The target was 6,7-dimethyl-8-ribityllumazine synthase, a bacterial enzyme of riboflavin biosynthesis. Its site comprised helices and neighboring strands, with charged side chains among hydrophobic ones.

Target sequence: MYREINRTQVPQDIAKDFKIAVVYASWHPEIIDKLIEGAKSTAIEANVPEENLQYFQVAGSYEIPQMVECLARSQTYAAIVPLGCVVQGRTNHFDLICNMLSTSLDQIGRKHAVAVSFGIVTAKDMDQAISRADGTKGNKGQEAMNAALSLAVSMKSAQ

The starting binder was a nanobody: QVQLVESGGGLVQVGGSLRLSCVVSGSIGRINFLGWYRQAPGKRREMVADISRSGTAFYAGSVKGRFTISRDNAKKTSYLQMNNVKPEDTGVYYCRLLQNQTYWGQGTQVTVSS

Here is the predicted structure of the unmutated complex.
């Protein structure tokens, strides 16, 4: 059974002024490419100017929180969208890495008052990982960008 | 080490067609986007089209349906097919490669004459 992707509509007049950082890992490049495509598509649909999307590459998912905090500390970005892929069959520390990623990214967003979404595919195997990026079961990059933009709008309104 | 060379610019009549090419020399990473941006006199440089390594294309609203971006990964080349050109399409067209950092070509002039 195929389900349409649910999207929160982002007010386009507000998002046009947002600067967005996209932080992506290099591991599993075919999956990461699809995540970046999804995130970029979502930002364009929300009228974020291309010049306001800035991309930062890191080696692996372990490095993502450090780059995200560096960027959050700058206070330059309305939102930060981390993109990564962790596959259980390729690491003996799957649960540890996934818990570190989710906890660290939440803490950074709260500490610096910056919208930080969770665009990390965590999957049992490569088939599941691919399905989370290729449109078969949605696109995690699209979801993460939408969540980041929606949160950034809400945080701006609460100020 | 990475260099981008545009070609194919020139004078074109309103409603006409033009094809731009961009050849990349040097290393292209496995995660990259090739794109075309343009700058009209007195305006900021804006995205025209962008294309991922897998061939997913993105377009500015003002050119959607008229322009087509494509790429040949073996030749490290991107192409911008410009159809039904308008005076507003006049400007300097820059090739861009996004990978570990952003690389720009030197630009090629496109002038649409009425």
């Amino acid at each position: 059974m195929y389900r349409e992707i649910n999207r929160t509509q982002v007010p386009q007049d507000i998002a046009k002024d947002f600067k967005i950082a996209v932080v992506y890992a290099s591991w599993h490049p075919e999956i990461i490419d699809k995540l970046i495509e999804g995130a970029k598509s979502t930002a364009i649909e929300a009228n974020v100017p291309e010049e306001n999307l800035q991309y930062f590459q890191v080696a692996g998912s372990y490095e993502i929180p450090q780059m995200v905090e560096c960027l959050a500390r700058s206070q330059t970005y309305a939102a930060i969208v981390p993109l990564g892929c962790v596959v259980q069959g390729r690491t003996n520390h799957f649960d540890l890495i996934c818990n570190m990623l989710s906890t660290s990214l939440d803490q950074i967003g709260r500490k610096h008052a910056v919208a930080v979404s969770f665009g990390i595919v965590t999957a049992k195997d490569m088939d599941q990982a691919i399905s989370r990026a290729d449109g078969t079961k949605g696109n995690k990059g699209q979801e993460a960008m939408n969540a980041a933009l929606s949160l950034a709008v809400s945080m701006k309104s609460a100020q | 080490q990475v260099q981008l060379v545009e070609s194919g610019g020139g004078l074109v009549q309103v409603g006409g067609s033009l094809r731009l090419s961009c050849v990349v020399s040097g290393s292209i990473g496995r995660i990259n986007f090739l794109g075309w941006y343009r700058q009209a006199p007195g305006k900021r440089r804006e995205m025209v089209a962008d294309i991922s390594r897998s061939g997913t294309a993105f377009y500015a609203g003002s050119v959607k349906g008229r322009f087509t971006i494509s790429r040949d990964n073996a030749k490290k080349t991107s192409y911008l097919q410009m159809n039904n050109v308008k005076p507003e399409d006049t400007g300097v067209y820059y090739c861009r490669l996004l990978q570990n950092q952003t690389y720009w070509g030197q630009g090629t002039q496109v002038t649409v004459s009425s």

All structures and binding outcomes here were computed, not measured. Numbering is sequential along each chain, not by an antibody scheme.

Initially, the binder's CDR1 loop lay near target Pro29 and Ile36, CDR2 met Glu37 and Lys40, and CDR3 reached Tyr24, Glu50 and Tyr55. Each step made one mutation in the parent, the best design so far.

Following R53K in CDR2, the binder was predicted to bind far less tightly. Binder Arg53 had only grazed target Asp33, yet the lysine variant could not be placed reliably. The charge was conserved, and so slight a contact does not explain the loss.

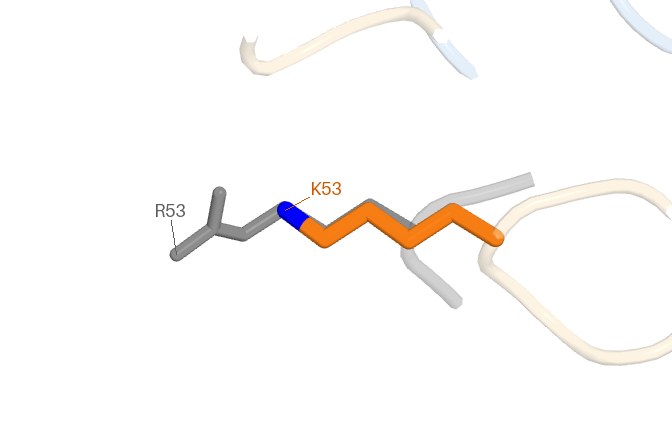
R53K, with no target residue near enough to draw; close-ups show old side chains in gray, new ones in orange and target residues in blue. These views use one predicted model apiece and draw its polar contacts as dashes; the text follows the consensus of the predictions, so the two can differ.

D50G, also in CDR2, gave what was expected to be a far worse binder. Binder Asp50 had formed a salt bridge with target Lys40, despite lying near the like-charged target Glu50. Glycine removed that side chain, and no dependable binding pose emerged.

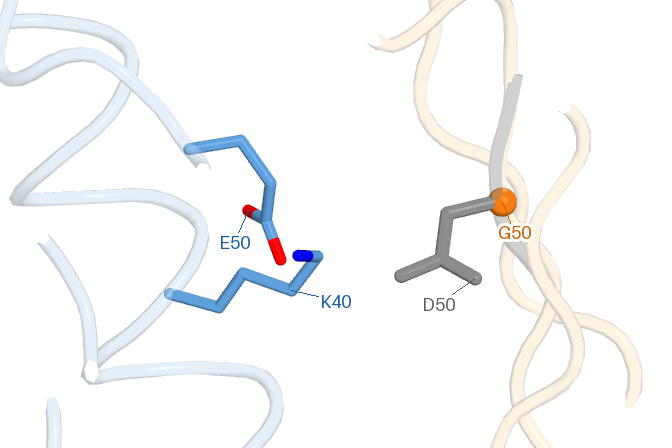
D50G laid onto the parent's pose, with target Lys40 and Glu50.

Predicted binding by the D50I variant trailed far behind the parent's. Isoleucine offered hydrophobic bulk but no charge to pair with target Lys40, and the pose was again uncertain. The salt bridge apparently mattered more than any repulsion from target Glu50.

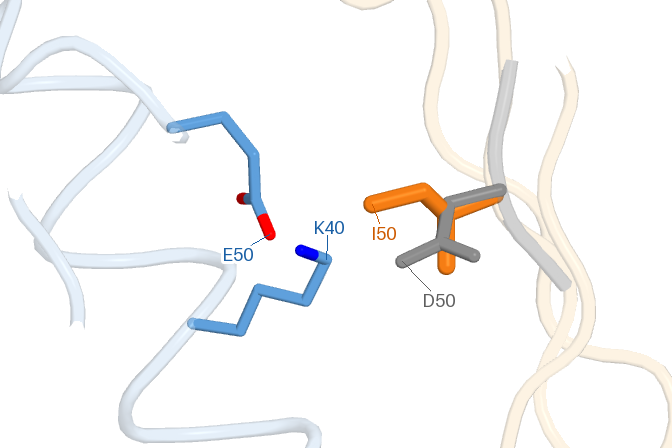
D50I laid onto the parent's pose, beside target Lys40 and Glu50.

In the presence of S54E in CDR2, modelled binding was greatly diminished. Binder Ser54 had hydrogen-bonded to target Glu37, whereas the variant had no reliable placement. A longer, negative side chain was plausibly a poor partner for that carboxylate.

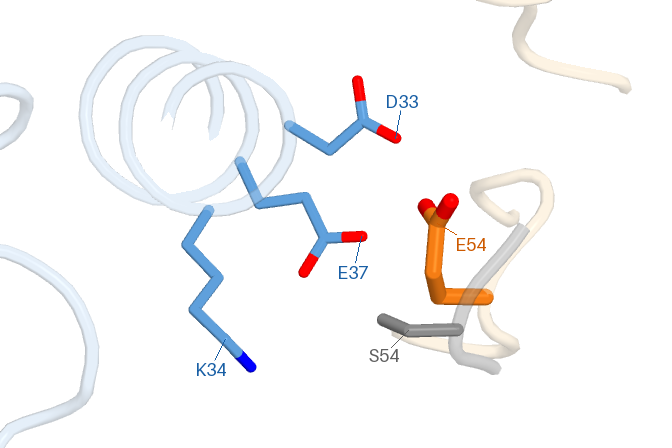
S54E with target Asp33, Lys34 and Glu37.

The computed effect of D50E was strongly unfavorable. Glutamate kept the charge that had paired with target Lys40, but the complex could not be modelled with confidence. One extra methylene seemed too much, suggesting that reach mattered as well as charge.

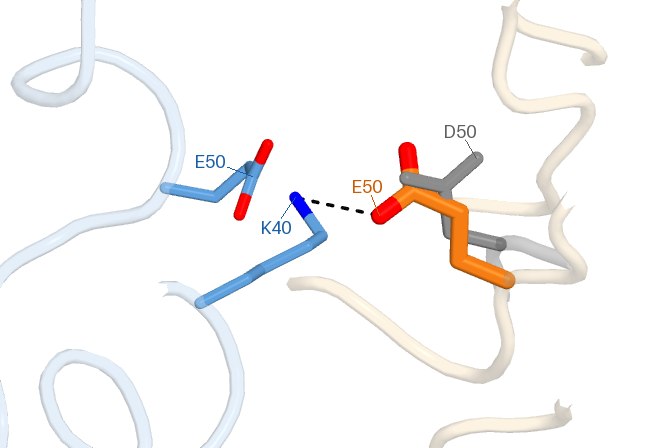
D50E with target Lys40 and Glu50.

Following S54K, the nanobody was expected to bind much more weakly. Lysine might in principle have paired with target Glu37, but no convincing pose resulted. Since both charges fared badly, the position probably suited serine's small size and hydroxyl. The starting design remained the parent.

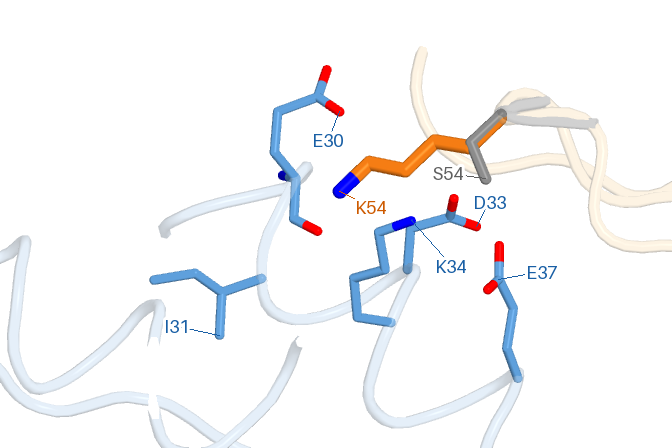
S54K laid onto the parent's pose, with target residues including Asp33, Lys34 and Glu37.

F58W in CDR2 yielded a better predicted binder. Binder Phe58 had rested against target Glu37, Lys40, Ser41 and Ile44. Tryptophan kept most of that packing and added a hydrogen bond to Ser41, which a phenyl ring cannot make. This may have outweighed the packing lost between binder Phe33 and target Glu37, and between binder Tyr37 and target Glu50. F58W was carried forward.

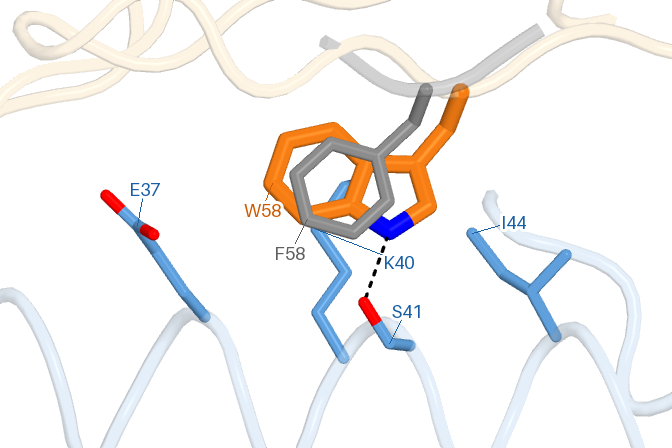
F58W with target Glu37, Lys40, Ser41 and Ile44.

Modelled binding by the N32L variant surpassed that of the new parent. In CDR1, Asn32 had made no lasting contact, whereas leucine packed against target Ile36. Binder Arg30 also gained a salt bridge to target Asp33, and binder Phe33 reached target Tyr55, while binder Ile31 left target Tyr24, Pro29 and Ile32. The gain probably reflected both the hydrophobic contact and this rearrangement. N32L joined F58W in the parent.

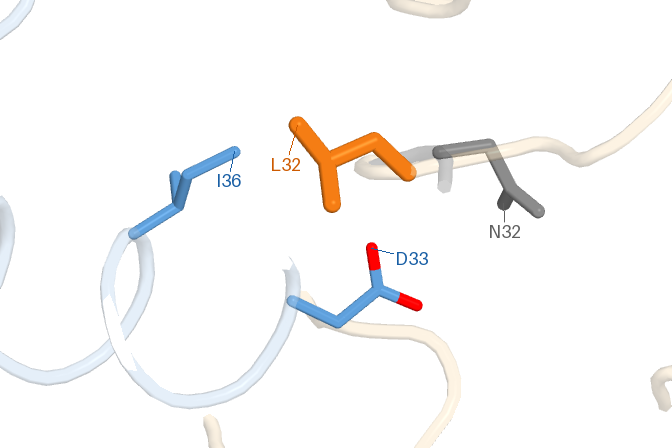
N32L with target Asp33 and Ile36.

With L98I in CDR3, predicted binding was enhanced. Both isomers lay against target Tyr55, but binder Leu32 now touched that ring too. The different branching may have let these hydrophobic side chains fit together more closely. The parent now carried N32L, F58W and L98I.

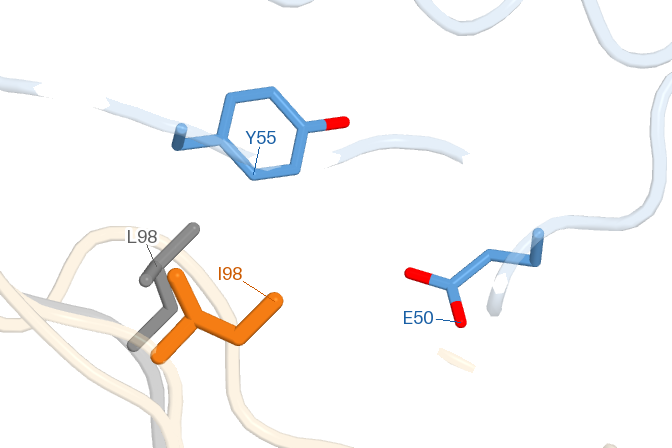
L98I with target Glu50 and Tyr55.

The computed effect of Q101D in CDR3 was about neutral. Neither glutamine nor aspartate engaged the target consistently, so the added charge presumably had little to act on. The mutation was not kept.

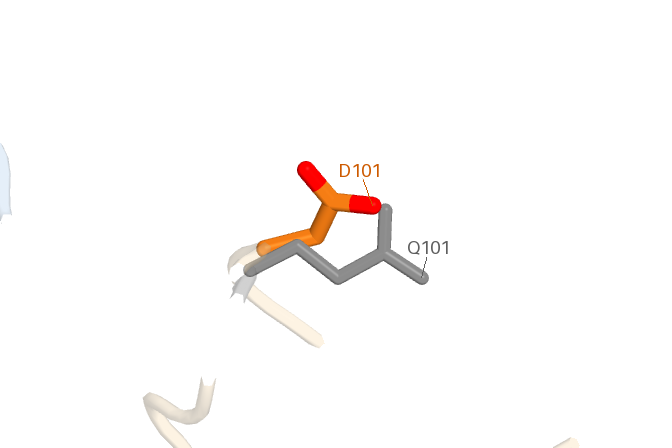
Q101D, with no target residue close enough to draw.

Following the reversion W58F, the binder was predicted to bind less tightly. Phenylalanine covered the same target residues but lost the hydrogen bond to Ser41. Binder Thr56 gained packing against target Glu37, while binder Gln99 lost its backbone hydrogen bond to target Tyr24. The result agreed with the forward mutation, and Trp58 stayed.

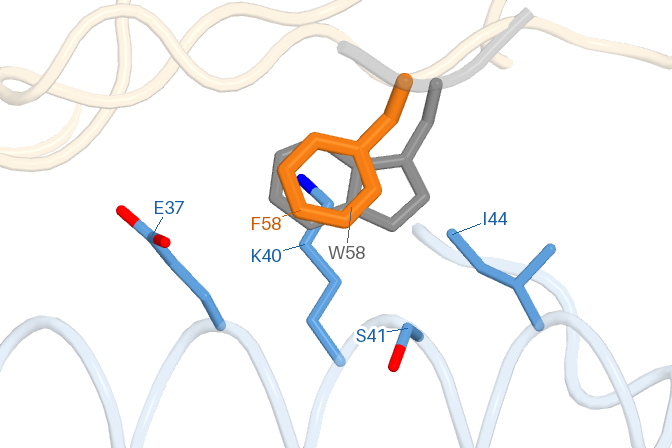
W58F with target Glu37, Lys40, Ser41 and Ile44.

W58Q was, by prediction, a roughly neutral change. Glutamine retained none of tryptophan's contacts, and the pose shifted. Binder Phe33, Arg53 and Arg96 gained packing against target Glu37, Asp33 and Glu50, respectively, while binder Arg30, Phe33 and Met47 lost it against target Pro29, Tyr55 and Glu50. The new arrangement may have compensated for the missing ring, so an aromatic residue was apparently not obligatory. The parent was unchanged.

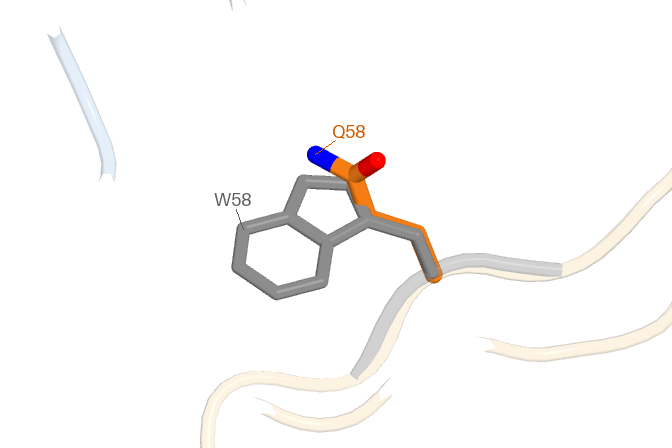
W58Q, with the parent laid onto the new pose and no target residue near enough to draw.

Predicted binding by the R96E variant fell short of the parent's. Arg96 in CDR3 had formed a salt bridge with target Glu50, whereas glutamate found no steady partner. Losing the ion pair, perhaps with added repulsion, was the likely cause, and arginine was retained.

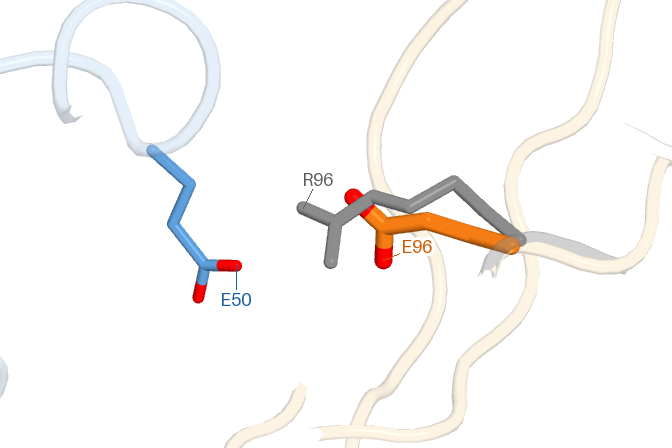
R96E with target Glu50.

In the presence of F33Q in CDR1, modelled binding was sharply diminished. Binder Phe33 had packed against target Ile36, Lys40 and Tyr55. Glutamine touched only Lys40, and its new hydrogen bond there evidently could not replace the hydrophobic contacts.

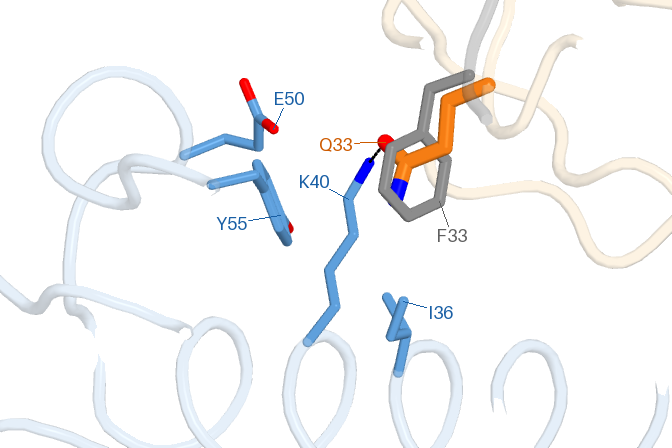
F33Q with target Ile36, Lys40, Glu50 and Tyr55.

The predicted effect of R30S in CDR1 was negligible. Serine gave up arginine's packing against target Pro29 and its salt bridge to Asp33. Binder Thr56 gained packing against target Glu37, and binder Gln99 lost its backbone bond to target Tyr24. This salt bridge therefore seemed dispensable, although the parent kept Arg30.

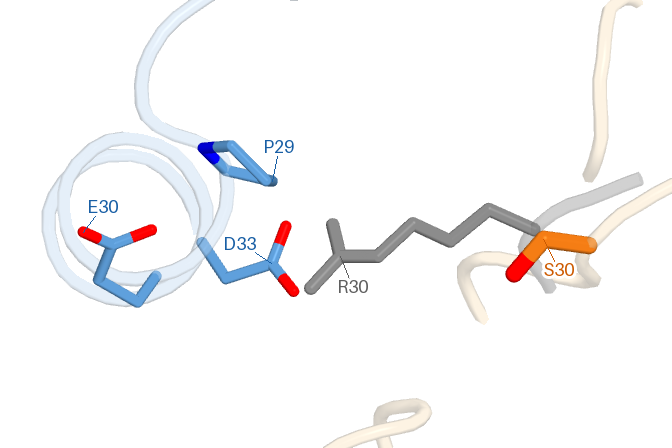
R30S with target Pro29, Glu30 and Asp33.

Following F33L, binding was expected to weaken. Leucine preserved contact with target Lys40 and Tyr55 but not Ile36. The loss was milder than with glutamine, suggesting that hydrophobic character helped but that spanning the patch took the larger ring. Binder Phe33 stayed.

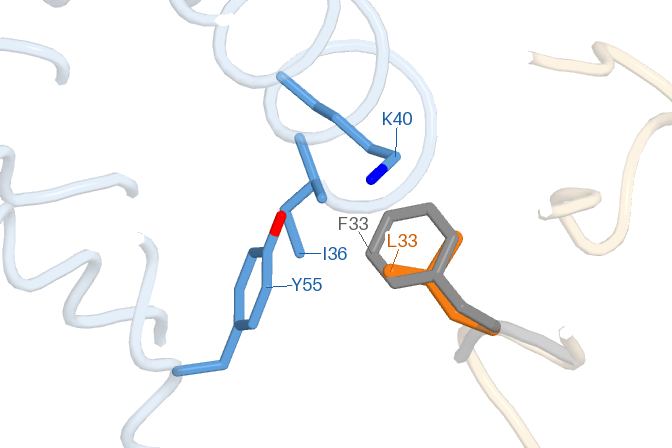
F33L with target Ile36, Lys40 and Tyr55.

D50Y produced a far worse predicted binder. Tyrosine still lay against target Lys40 but formed no salt bridge. Binder Trp58 lost its contact with that lysine and its hydrogen bond to target Ser41, and binder Gln99 lost its bond to target Tyr24. The bulky ring probably disturbed the interface in addition to removing the charge.

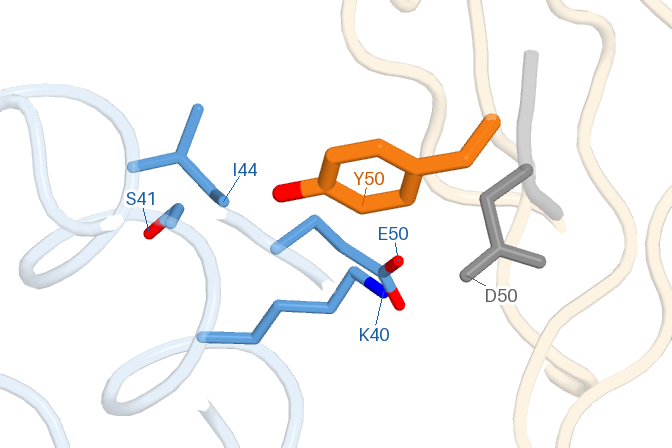
D50Y with target Lys40, Ser41, Ile44 and Glu50.

Computed binding by the T56S variant resembled the parent's. At this CDR2 position, both residues hydrogen-bonded to target Glu37, so threonine's methyl group apparently added little. The mutation was not adopted.

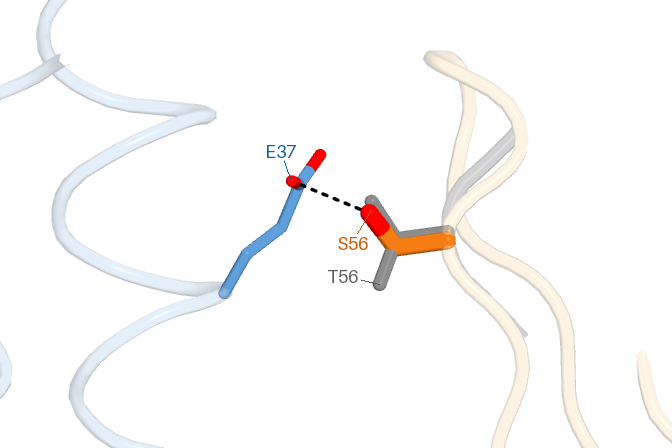
T56S with target Glu37.

The best design combined N32L, F58W and L98I. It had a confidently modelled interface and was predicted to bind far better than the starting nanobody.

Final sequence: QVQLVESGGGLVQVGGSLRLSCVVSGSIGRILFLGWYRQAPGKRREMVADISRSGTAWYAGSVKGRFTISRDNAKKTSYLQMNNVKPEDTGVYYCRLIQNQTYWGQGTQVTVSS

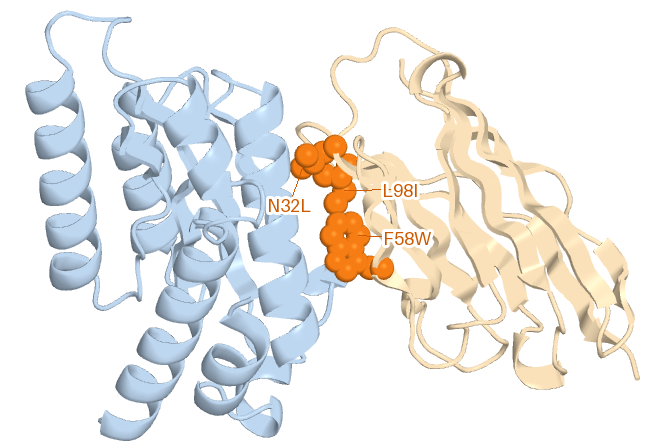
The final complex, with the target in pale blue, the binder in pale orange and the mutated side chains as orange spheres.

Overall, the predictions favored hydrophobic packing over target Ile36 and Tyr55, supplied by binder Leu32, the aromatic Phe33 and the branched Ile98. Beside target Ser41, they preferred tryptophan to phenylalanine at binder position 58, although glutamine did about as well as tryptophan in a shifted pose. They also favored closely matched polar partners: binder Asp50 for target Lys40, binder Arg96 for target Glu50, and small hydroxyl side chains at binder positions 54 and 56 for target Glu37.

Binder positions 30 and 101 tolerated the mutations tried. The changes to avoid, by these predictions, were replacing binder Asp50 or Arg53 even conservatively, putting a long charged residue at position 54, reversing the charge at 96, or giving up the ring at 33.